The target was the TonB C-terminal domain-containing protein from an unclassified Brevundimonas.

Target sequence: MFAILAGLTLIAAQNAPEATPRDWLDKDPLVKFAPDSRMETPTPMGSWTGRAFMTITCVVGESGALDDCRMLRETPTGRINARTAIRAFRHARLDLSDPAGPRPGDTVTTELILNRAWLRR

Starting minibinder: QKYFLDWYTFNDGKIIPVFAQGIKLYKEDDSYVLEYKGKEKKFDTLEEMEKYLIELAQKILNQ

Folding the sequences together gives this model.
């Protein structure tokens, strides 16, 4: 098929519906991690107890890998090394087999919670 | 002397990475599971499992 006229805007490029990326929460039942998916442990910083909440969003890659992860929120701040929290996802992988679920280009947002208690001896 | 017990949970426990002294935590269908020394214990809620985890870790530390 030829683009025939000078100045012709290719209708096919403009008519192709751009798939709108969807935003998923990791608690959505259609968001499933693959059996070989692994999460690494973020590194705590300082001395504290209770919970540290981290909201992290990633882009779903072609194989289900989680790419371009970034921290959206950390509550309270300073309890977790943010770089290690982002790197915790470097070996995570979604199962993309369900056509109704996440697809490459979508985002997945997760709430990672570090829980810390004191023990006495 | 005080010690820290750390555990991680993902949004309602869909994936629970476990890194605590040979203790494994995970979700299985409708239950939360703690495994220690090859023995499993199941809980209906994440909160129940977490309370048991703290008590277990405390007992281990006091041995």
């Amino acid at each position: 098929m030829f683009a025939i006229l000078a100045g012709l805007t290719l209708i096919a490029a403009q008519n192709a519906p751009e798939a709108t990326p969807r935003d998923w929460l990791d608690k959505d039942p259609l968001v499933k991690f693959a059996p070989d998916s692994r999460m690494e442990t973020p590194t705590p910083m300082g001395s504290w107890t209770g919970r540290a909440f981290m909201t992290i969003t990633c882009v779903v890659g072609e194989s289900g890998a989680l790419d371009d992860c970034r921290m959206l929120r950390e509550t309270p701040t300073g309890r977790i090394n943010a770089r290690t929290a982002i790197r915790a996802f470097r070996h995570a992988r979604l199962d993309l087999s369900d056509p109704a679920g996440p697809r490459p280009g979508d985002t997945v947002t997760t709430e990672l919670i570090l829980n810390r208690a004191w023990l006495r001896r | 002397q005080k010690y820290f017990l750390d555990w991680y949970t993902f949004n309602d426990g869909k994936i629970i990475p476990v890194f605590a002294q040979g203790i494994k935590l995970y979700k299985e269908d409708d239950s939360y599971v703690l495994e220690y020394k090859g023995k499993e214990k199941k809980f209906d809620t994440l909160e129940e499992m977490e309370k048991y985890l703290i008590e277990l870790a405390q007992k281990i530390l006091n041995q």

All structures and changes in binding described here were computed predictions, not measurements.

The first trial gave the binder tryptophan in place of Tyr3, which lay against target Arg121, and glutamate in place of Asp6, which touched target Leu114 and formed a salt bridge with Arg116. The pair was predicted to diminish binding, so the starting design remained the incumbent. Glu6 kept the bridge but left Leu114, and Trp3 lost Arg121; the reduced packing may have been responsible.

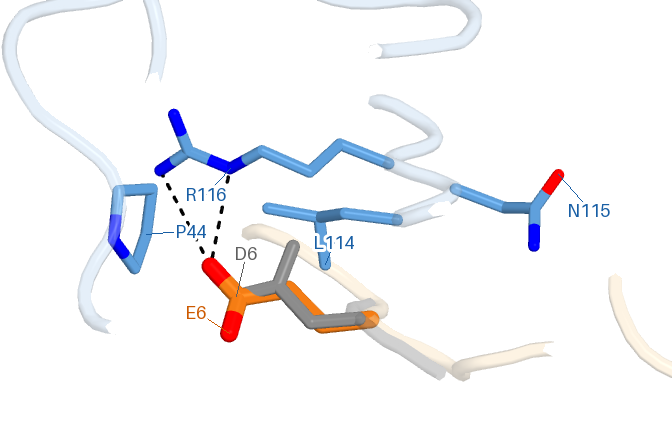
Glutamate (orange, new) in place of Asp6 (gray, old), with target Leu114 and Arg116 (blue). The close-ups each come from a single predicted structure, whose polar contacts are dashed; the text counts only contacts that most of the models share.

Next came valine in place of Tyr3, tyrosine in place of Phe4, leucine in place of Tyr8 and glutamine in place of the peripheral Asn62. On the binder's first strand, Phe4 had contacted target Ser47, Arg116 and Trp118, and Tyr8 target Thr41, Pro42, Leu112 and Leu114. Predicted binding held roughly level, and the incumbent stayed. Val3 retained target Arg121, Tyr4 hydrogen-bonded to Ser47 and Leu8 met Met39, Pro42 and Leu112, suggesting an even exchange.

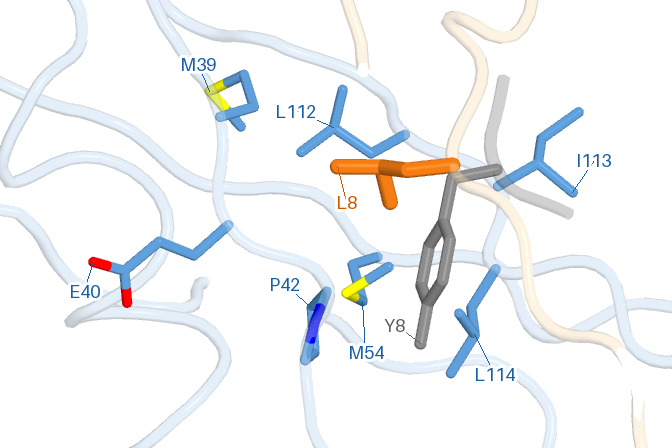
Leucine in place of Tyr8, with target Met39, Pro42 and Leu112.

The third trial put aspartate in place of Lys2, glutamate in place of Leu5, phenylalanine in place of Thr9 and threonine in place of Phe19. Lys2 had touched target Trp118, Leu5 Leu119 and Thr9 the Ile113 backbone, while Phe19 grazed Thr41. These mutations were predicted to diminish binding sharply. No reliable complex emerged, though a charge replacing the hydrophobic Leu5 was one plausible cause.

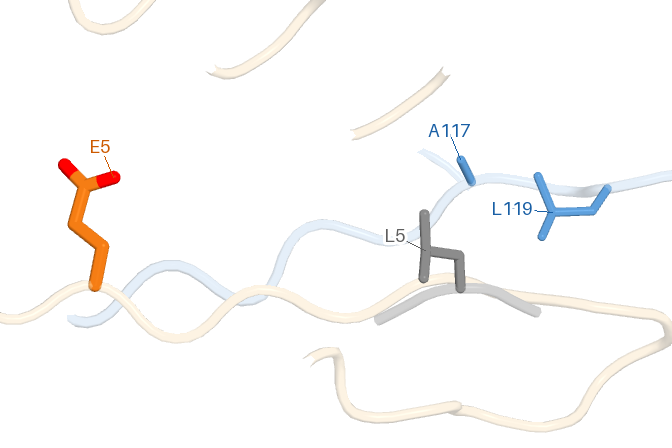
Glutamate in place of Leu5, overlaid on the incumbent's pose beside target Ala117 and Leu119.

Proline in place of Tyr8 was then combined with methionine in place of Ile15, valine in place of Leu61 and arginine in place of Gln63. Ile15 had lacked a steady partner, Leu61 rested on target Leu119, Arg120 and Arg121, and Gln63 brushed Arg121. Modelled binding hardly moved, and nothing was kept. Pro8 touched only target Thr41 and Val61 only Arg121, but Met15 reached Phe33, Ser37 and Met39, perhaps compensating.

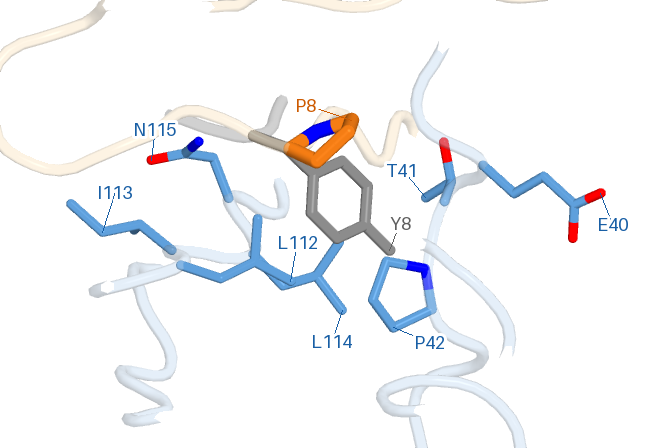
Proline in place of Tyr8, with target Thr41 and Leu114.

The fifth trial used tryptophan in place of Gln1, tyrosine in place of Phe4, isoleucine in place of Phe10 and methionine in place of Ala57. Gln1 had bonded to the backbone of target Arg121, Phe10 sat among Met39, Phe89 and Leu112, and Ala57 faced Leu119. Binding was predicted to diminish greatly. Without a dependable pose, no single mutation could be blamed.

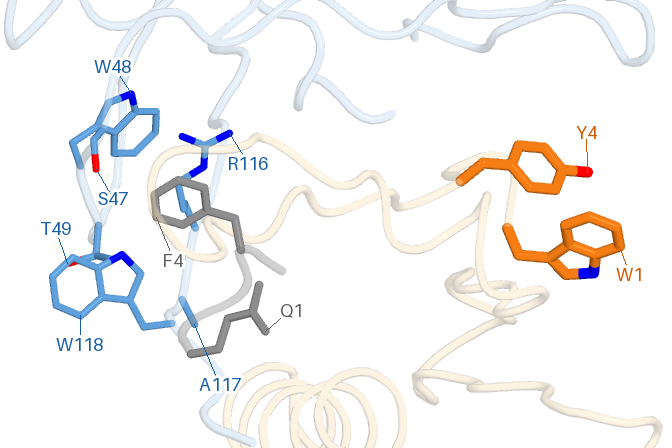
Tyrosine in place of Phe4 and tryptophan in place of Gln1, overlaid on the incumbent's pose near target Ser47 and Trp118.

Phenylalanine in place of Tyr8 and glutamate in place of Gln58 altered residues that hydrogen-bonded to the target backbone at Pro42 and Arg120, respectively. Predicted binding was essentially unchanged, and the incumbent stood. Glu58 kept its bond, while Phe8 preserved only the ring's packing, suggesting that the hydroxyl was dispensable.

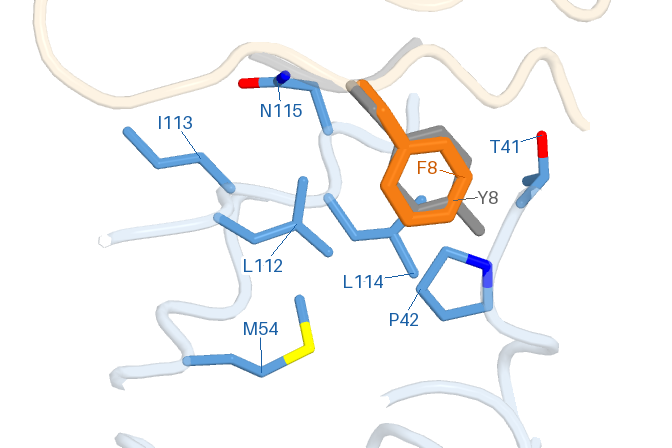
Phenylalanine in place of Tyr8, with target Pro42, Leu112 and Leu114.

Histidine in place of Asp6, the partner of target Arg116, came with valine in place of Thr9, which paired with target Ile113. Together they were predicted to diminish binding. Val9 maintained the backbone pairing, but the largely neutral histidine made no salt bridge, the likelier cost.

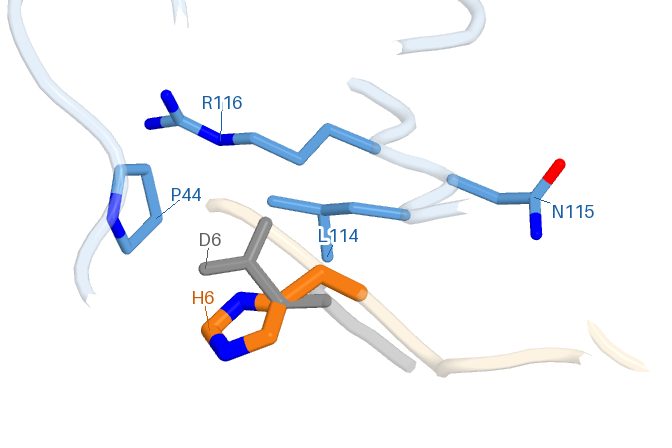
Histidine in place of Asp6, with target Leu114 and Arg116.

The eighth trial placed lysine in place of Tyr3, beside target Arg121, and methionine in place of Phe4, beside Ser47, Arg116 and Trp118. Computed binding diminished. Lys3 no longer lay against Arg121, possibly repelled by its like charge, and the flexible Met4 lost Ser47.

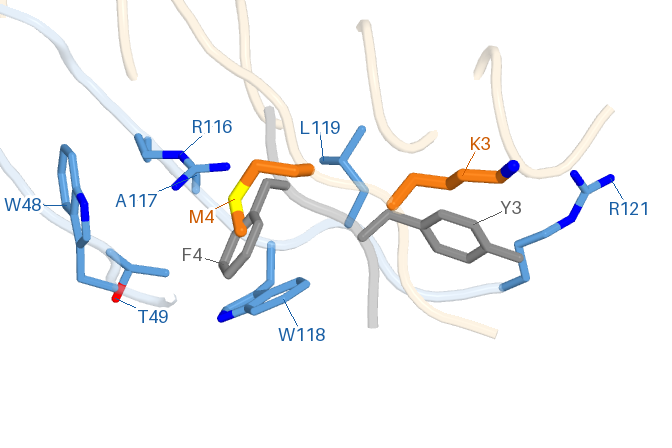
Methionine in place of Phe4 and lysine in place of Tyr3, with target Trp118 and Arg121.

Tyrosine in place of Gln1, the backbone partner of target Arg121, was paired with glutamate in place of Leu5, which bonded to Ala117 and leaned on Leu119. This was predicted to diminish binding severely. Tyr1 lost steady contact, while Glu5 kept both partners. Both variants carrying Glu5 fared badly, suggesting a penalty for holding a carboxylate against nonpolar Leu119.

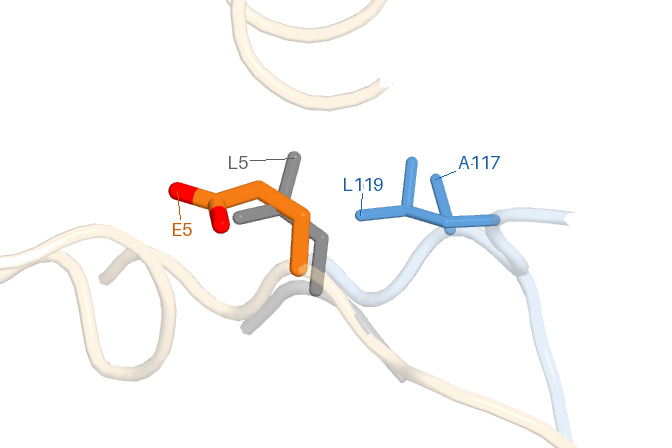
Glutamate in place of Leu5, with target Ala117 and Leu119.

The tenth trial combined valine in place of Thr9, opposite target Ile113, with glutamate in place of Pro17, a second-strand residue without steady target contact. The combination was predicted to boost binding and became the incumbent. Neither residue gained a partner, but binder Tyr8 reached target Met39, Asn11 bonded to the Asp26 backbone and Phe19 settled against Thr41. Valine suits strands and proline interrupts their hydrogen bonding, so a better-formed sheet was a possible explanation.

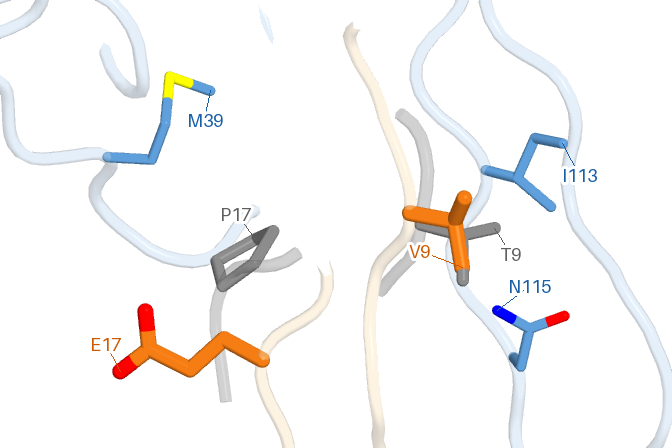
Valine in place of Thr9 and glutamate in place of Pro17, with target Met39, Ile113 and Asn115.

Then came asparagine in place of Lys2, isoleucine in place of Phe10, tyrosine in place of Ile15 and leucine in place of Gln58. Lys2 had touched target Trp118, Phe10 and Ile15 now shared Phe33, and Gln58 bonded to the Arg120 backbone. The set diminished predicted binding. Asn2 added a hydrogen bond to Trp118, but Ile10 and Tyr15 both missed Phe33 and Leu58 lacked the Arg120 bond, losses that probably outweighed it.

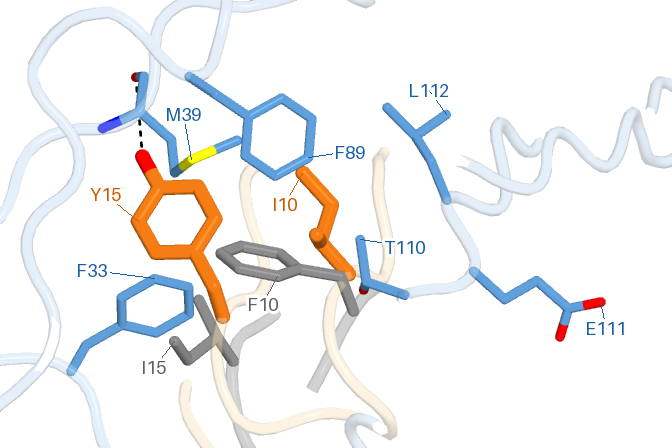
Isoleucine in place of Phe10 and tyrosine in place of Ile15, with target Phe33, Met39 and Phe89.

The twelfth trial introduced glutamate in place of Gln1, alanine in place of Val18, tyrosine in place of Phe19 and leucine in place of Ala20. Only Gln1 and Phe19 had steady partners, target Arg121 and Thr41. The mutations were predicted to boost binding, and all four passed into the incumbent. Glu1 let go of Arg121, while Tyr19 kept Thr41, added Leu114 and hydrogen-bonded to the Pro42 backbone. Its hydroxyl offered a likely reason, although it was never tested alone.

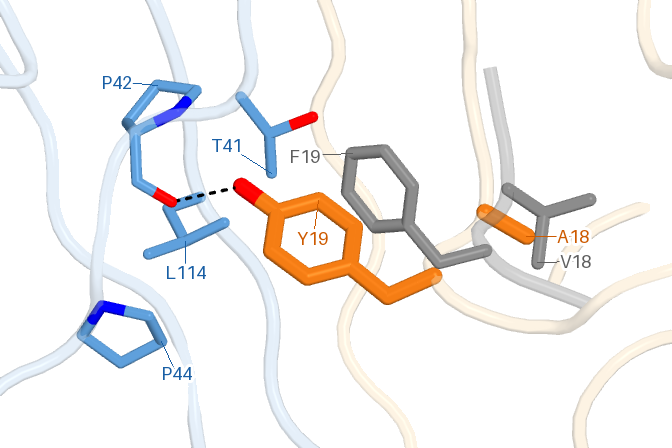
Tyrosine in place of Phe19 and alanine in place of Val18, with target Thr41, Pro42 and Leu114.

Glutamate in place of Lys2 followed, with phenylalanine in place of Tyr8, tyrosine in place of Val9 and serine in place of Asn11. The old residues had engaged, in order, target Trp118, the Leu112 patch, Ile113, and both Asp26 and Phe33. Binding was predicted to diminish. Most contacts survived and Tyr9 added packing, leaving the cause unclear, though Ser11 lost target Phe33 and binder Tyr19 slipped off Leu114.

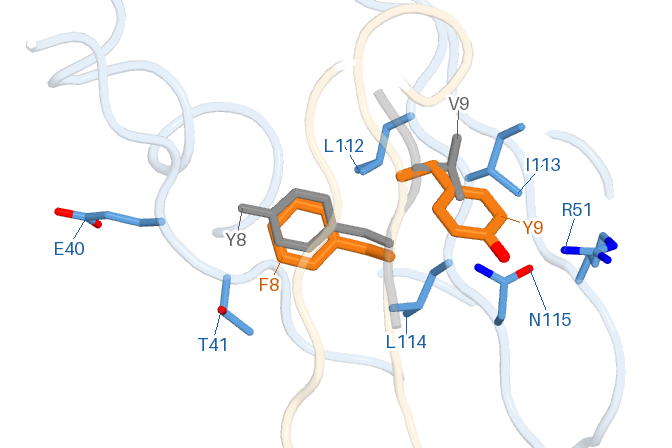
Phenylalanine in place of Tyr8 and tyrosine in place of Val9, with target Leu112, Ile113 and Asn115.

The fourteenth trial had tryptophan in place of Phe4, still against target Ser47, Arg116 and Trp118, and methionine in place of Lys14, which skimmed Asp28, Pro29 and Val31. Predicted binding diminished steeply. Trp4 kept those partners and added target Trp48, so its contacts did not explain the drop. Its bulk may have disturbed the fit elsewhere, as binder Trp7 lost target Arg116 and Asp12 lost Lys27.

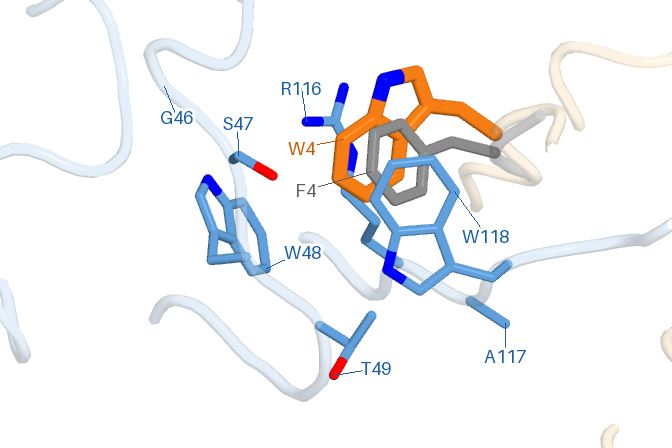
Tryptophan in place of Phe4, with target Ser47, Trp48, Arg116 and Trp118.

Phenylalanine in place of Tyr8 returned alongside asparagine in place of Asp12, valine in place of Tyr19 and asparagine in place of Gln21. Both tyrosines had engaged target Pro42 and Leu114, Asp12 touched Lys27, and Gln21 had no regular partner. This trial was predicted to diminish binding. Asn12 gained a bond to target Asp26, but Phe8 lost Met39 and Leu112 and the short Val19 merely grazed Thr41, probably leaving that surface poorly covered.

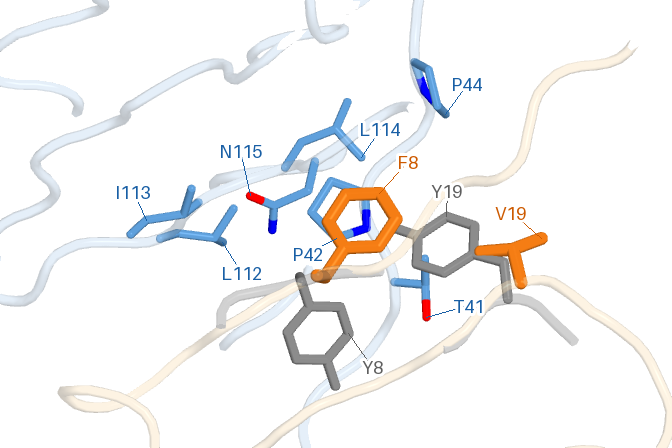
Phenylalanine in place of Tyr8 and valine in place of Tyr19, with target Thr41, Pro42 and Leu114.

The sixteenth trial tested isoleucine in place of Val9, opposite target Ile113, and serine in place of Asp12, beside Lys27. Modelled binding diminished. Ile9 kept the strand pairing and Ser12 hydrogen-bonded to target Asp26 and Lys27, yet binder Asn11 and Tyr19 lost their bonds to the target backbone. The new polar contacts apparently did not repay those losses.

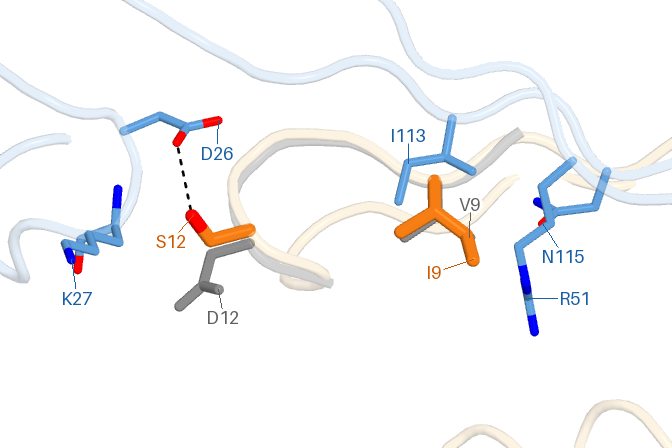
Isoleucine in place of Val9 and serine in place of Asp12, with target Asp26, Lys27 and Ile113.

Isoleucine in place of Asn11 and threonine in place of Tyr19 changed the loop residues bonded to target Asp26 and Pro42. They were predicted to diminish binding. Ile11 rested against target Asp26, Phe33 and Met39 without hydrogen bonding, and Thr19 made no lasting contact, so either lost anchor could have mattered.

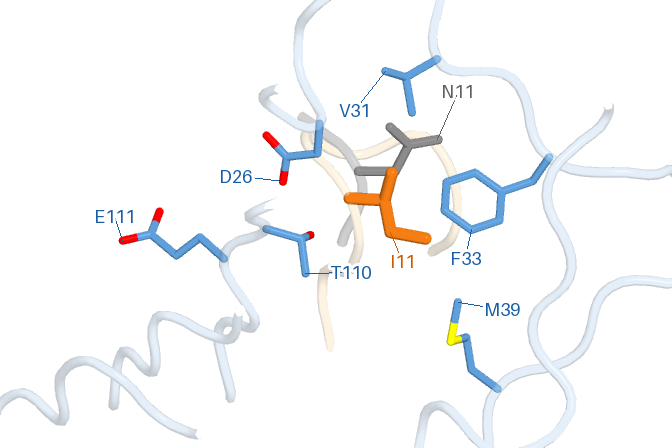
Isoleucine in place of Asn11, with target Asp26, Phe33 and Met39.

Isoleucine in place of Asn11 was also tried with tyrosine in place of Lys14, valine in place of Tyr19 and valine in place of Gln58. Lys14 had scarcely reached the target, whereas the others bonded to its backbone at Asp26, Pro42 and Arg120. The prediction was for greatly diminished binding. Those bonds vanished and Tyr14 found no steady partner, consistent with nonpolar side chains being unable to replace polar anchors.

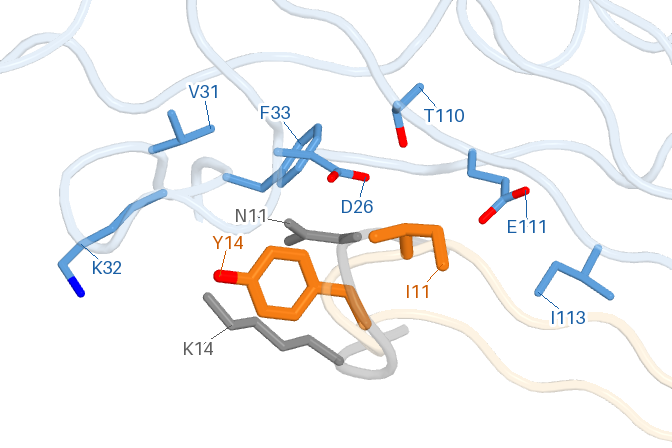
Isoleucine in place of Asn11 and tyrosine in place of Lys14, with target Asp26, Val31 and Phe33.

The best design overall came from the twelfth trial. It carried Glu1, Val9, Glu17, Ala18, Tyr19 and Leu20, which together were predicted to boost binding greatly over the start.

Final sequence: EKYFLDWYVFNDGKIIEAYLQGIKLYKEDDSYVLEYKGKEKKFDTLEEMEKYLIELAQKILNQ

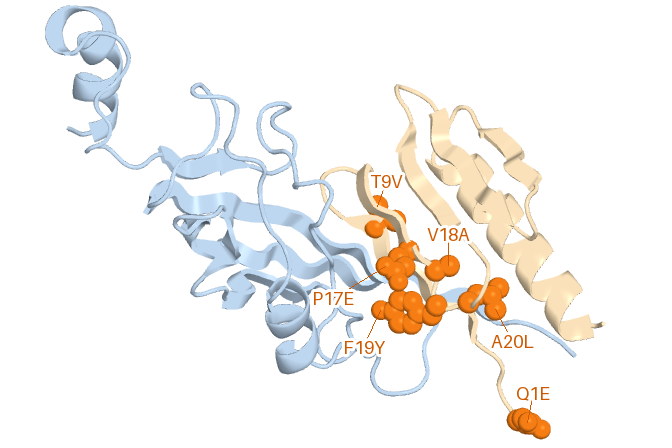
The final complex, with the target pale blue, the binder pale orange and side chains that differ from the start as orange spheres.

The predictions favored a binder strand running along target Ile113 to Leu119, paired through the backbones of binder positions 3, 5, 7 and 9. Along that stretch they favored Tyr3 against target Arg121, Phe4 against Trp118, hydrophobic Leu5 against Leu119, acidic Asp6 facing Arg116, and Phe10 among Phe33, Met39, Phe89 and Leu112. Binder Trp7, never varied, covered target Asn115 to Ala117, while position 8 appeared more tolerant, at least in the starting design. Valine at 9 was favored together with glutamate at 17.

Around the strand, the predictions favored side chains able to hydrogen-bond to the target backbone: binder Asn11 to Asp26, Tyr19 to Pro42 and Gln58 to Arg120. The binder's helix also set Glu50 against target Arg51, and Ala57 and Leu61 against Leu119. Disfavored variants carried glutamate at 5, histidine at 6, tryptophan or lysine at 3, tryptophan or methionine at 4, isoleucine at 10 or 11, or small residues at 19. Because every trial combined mutations, each of these preferences remained an inference.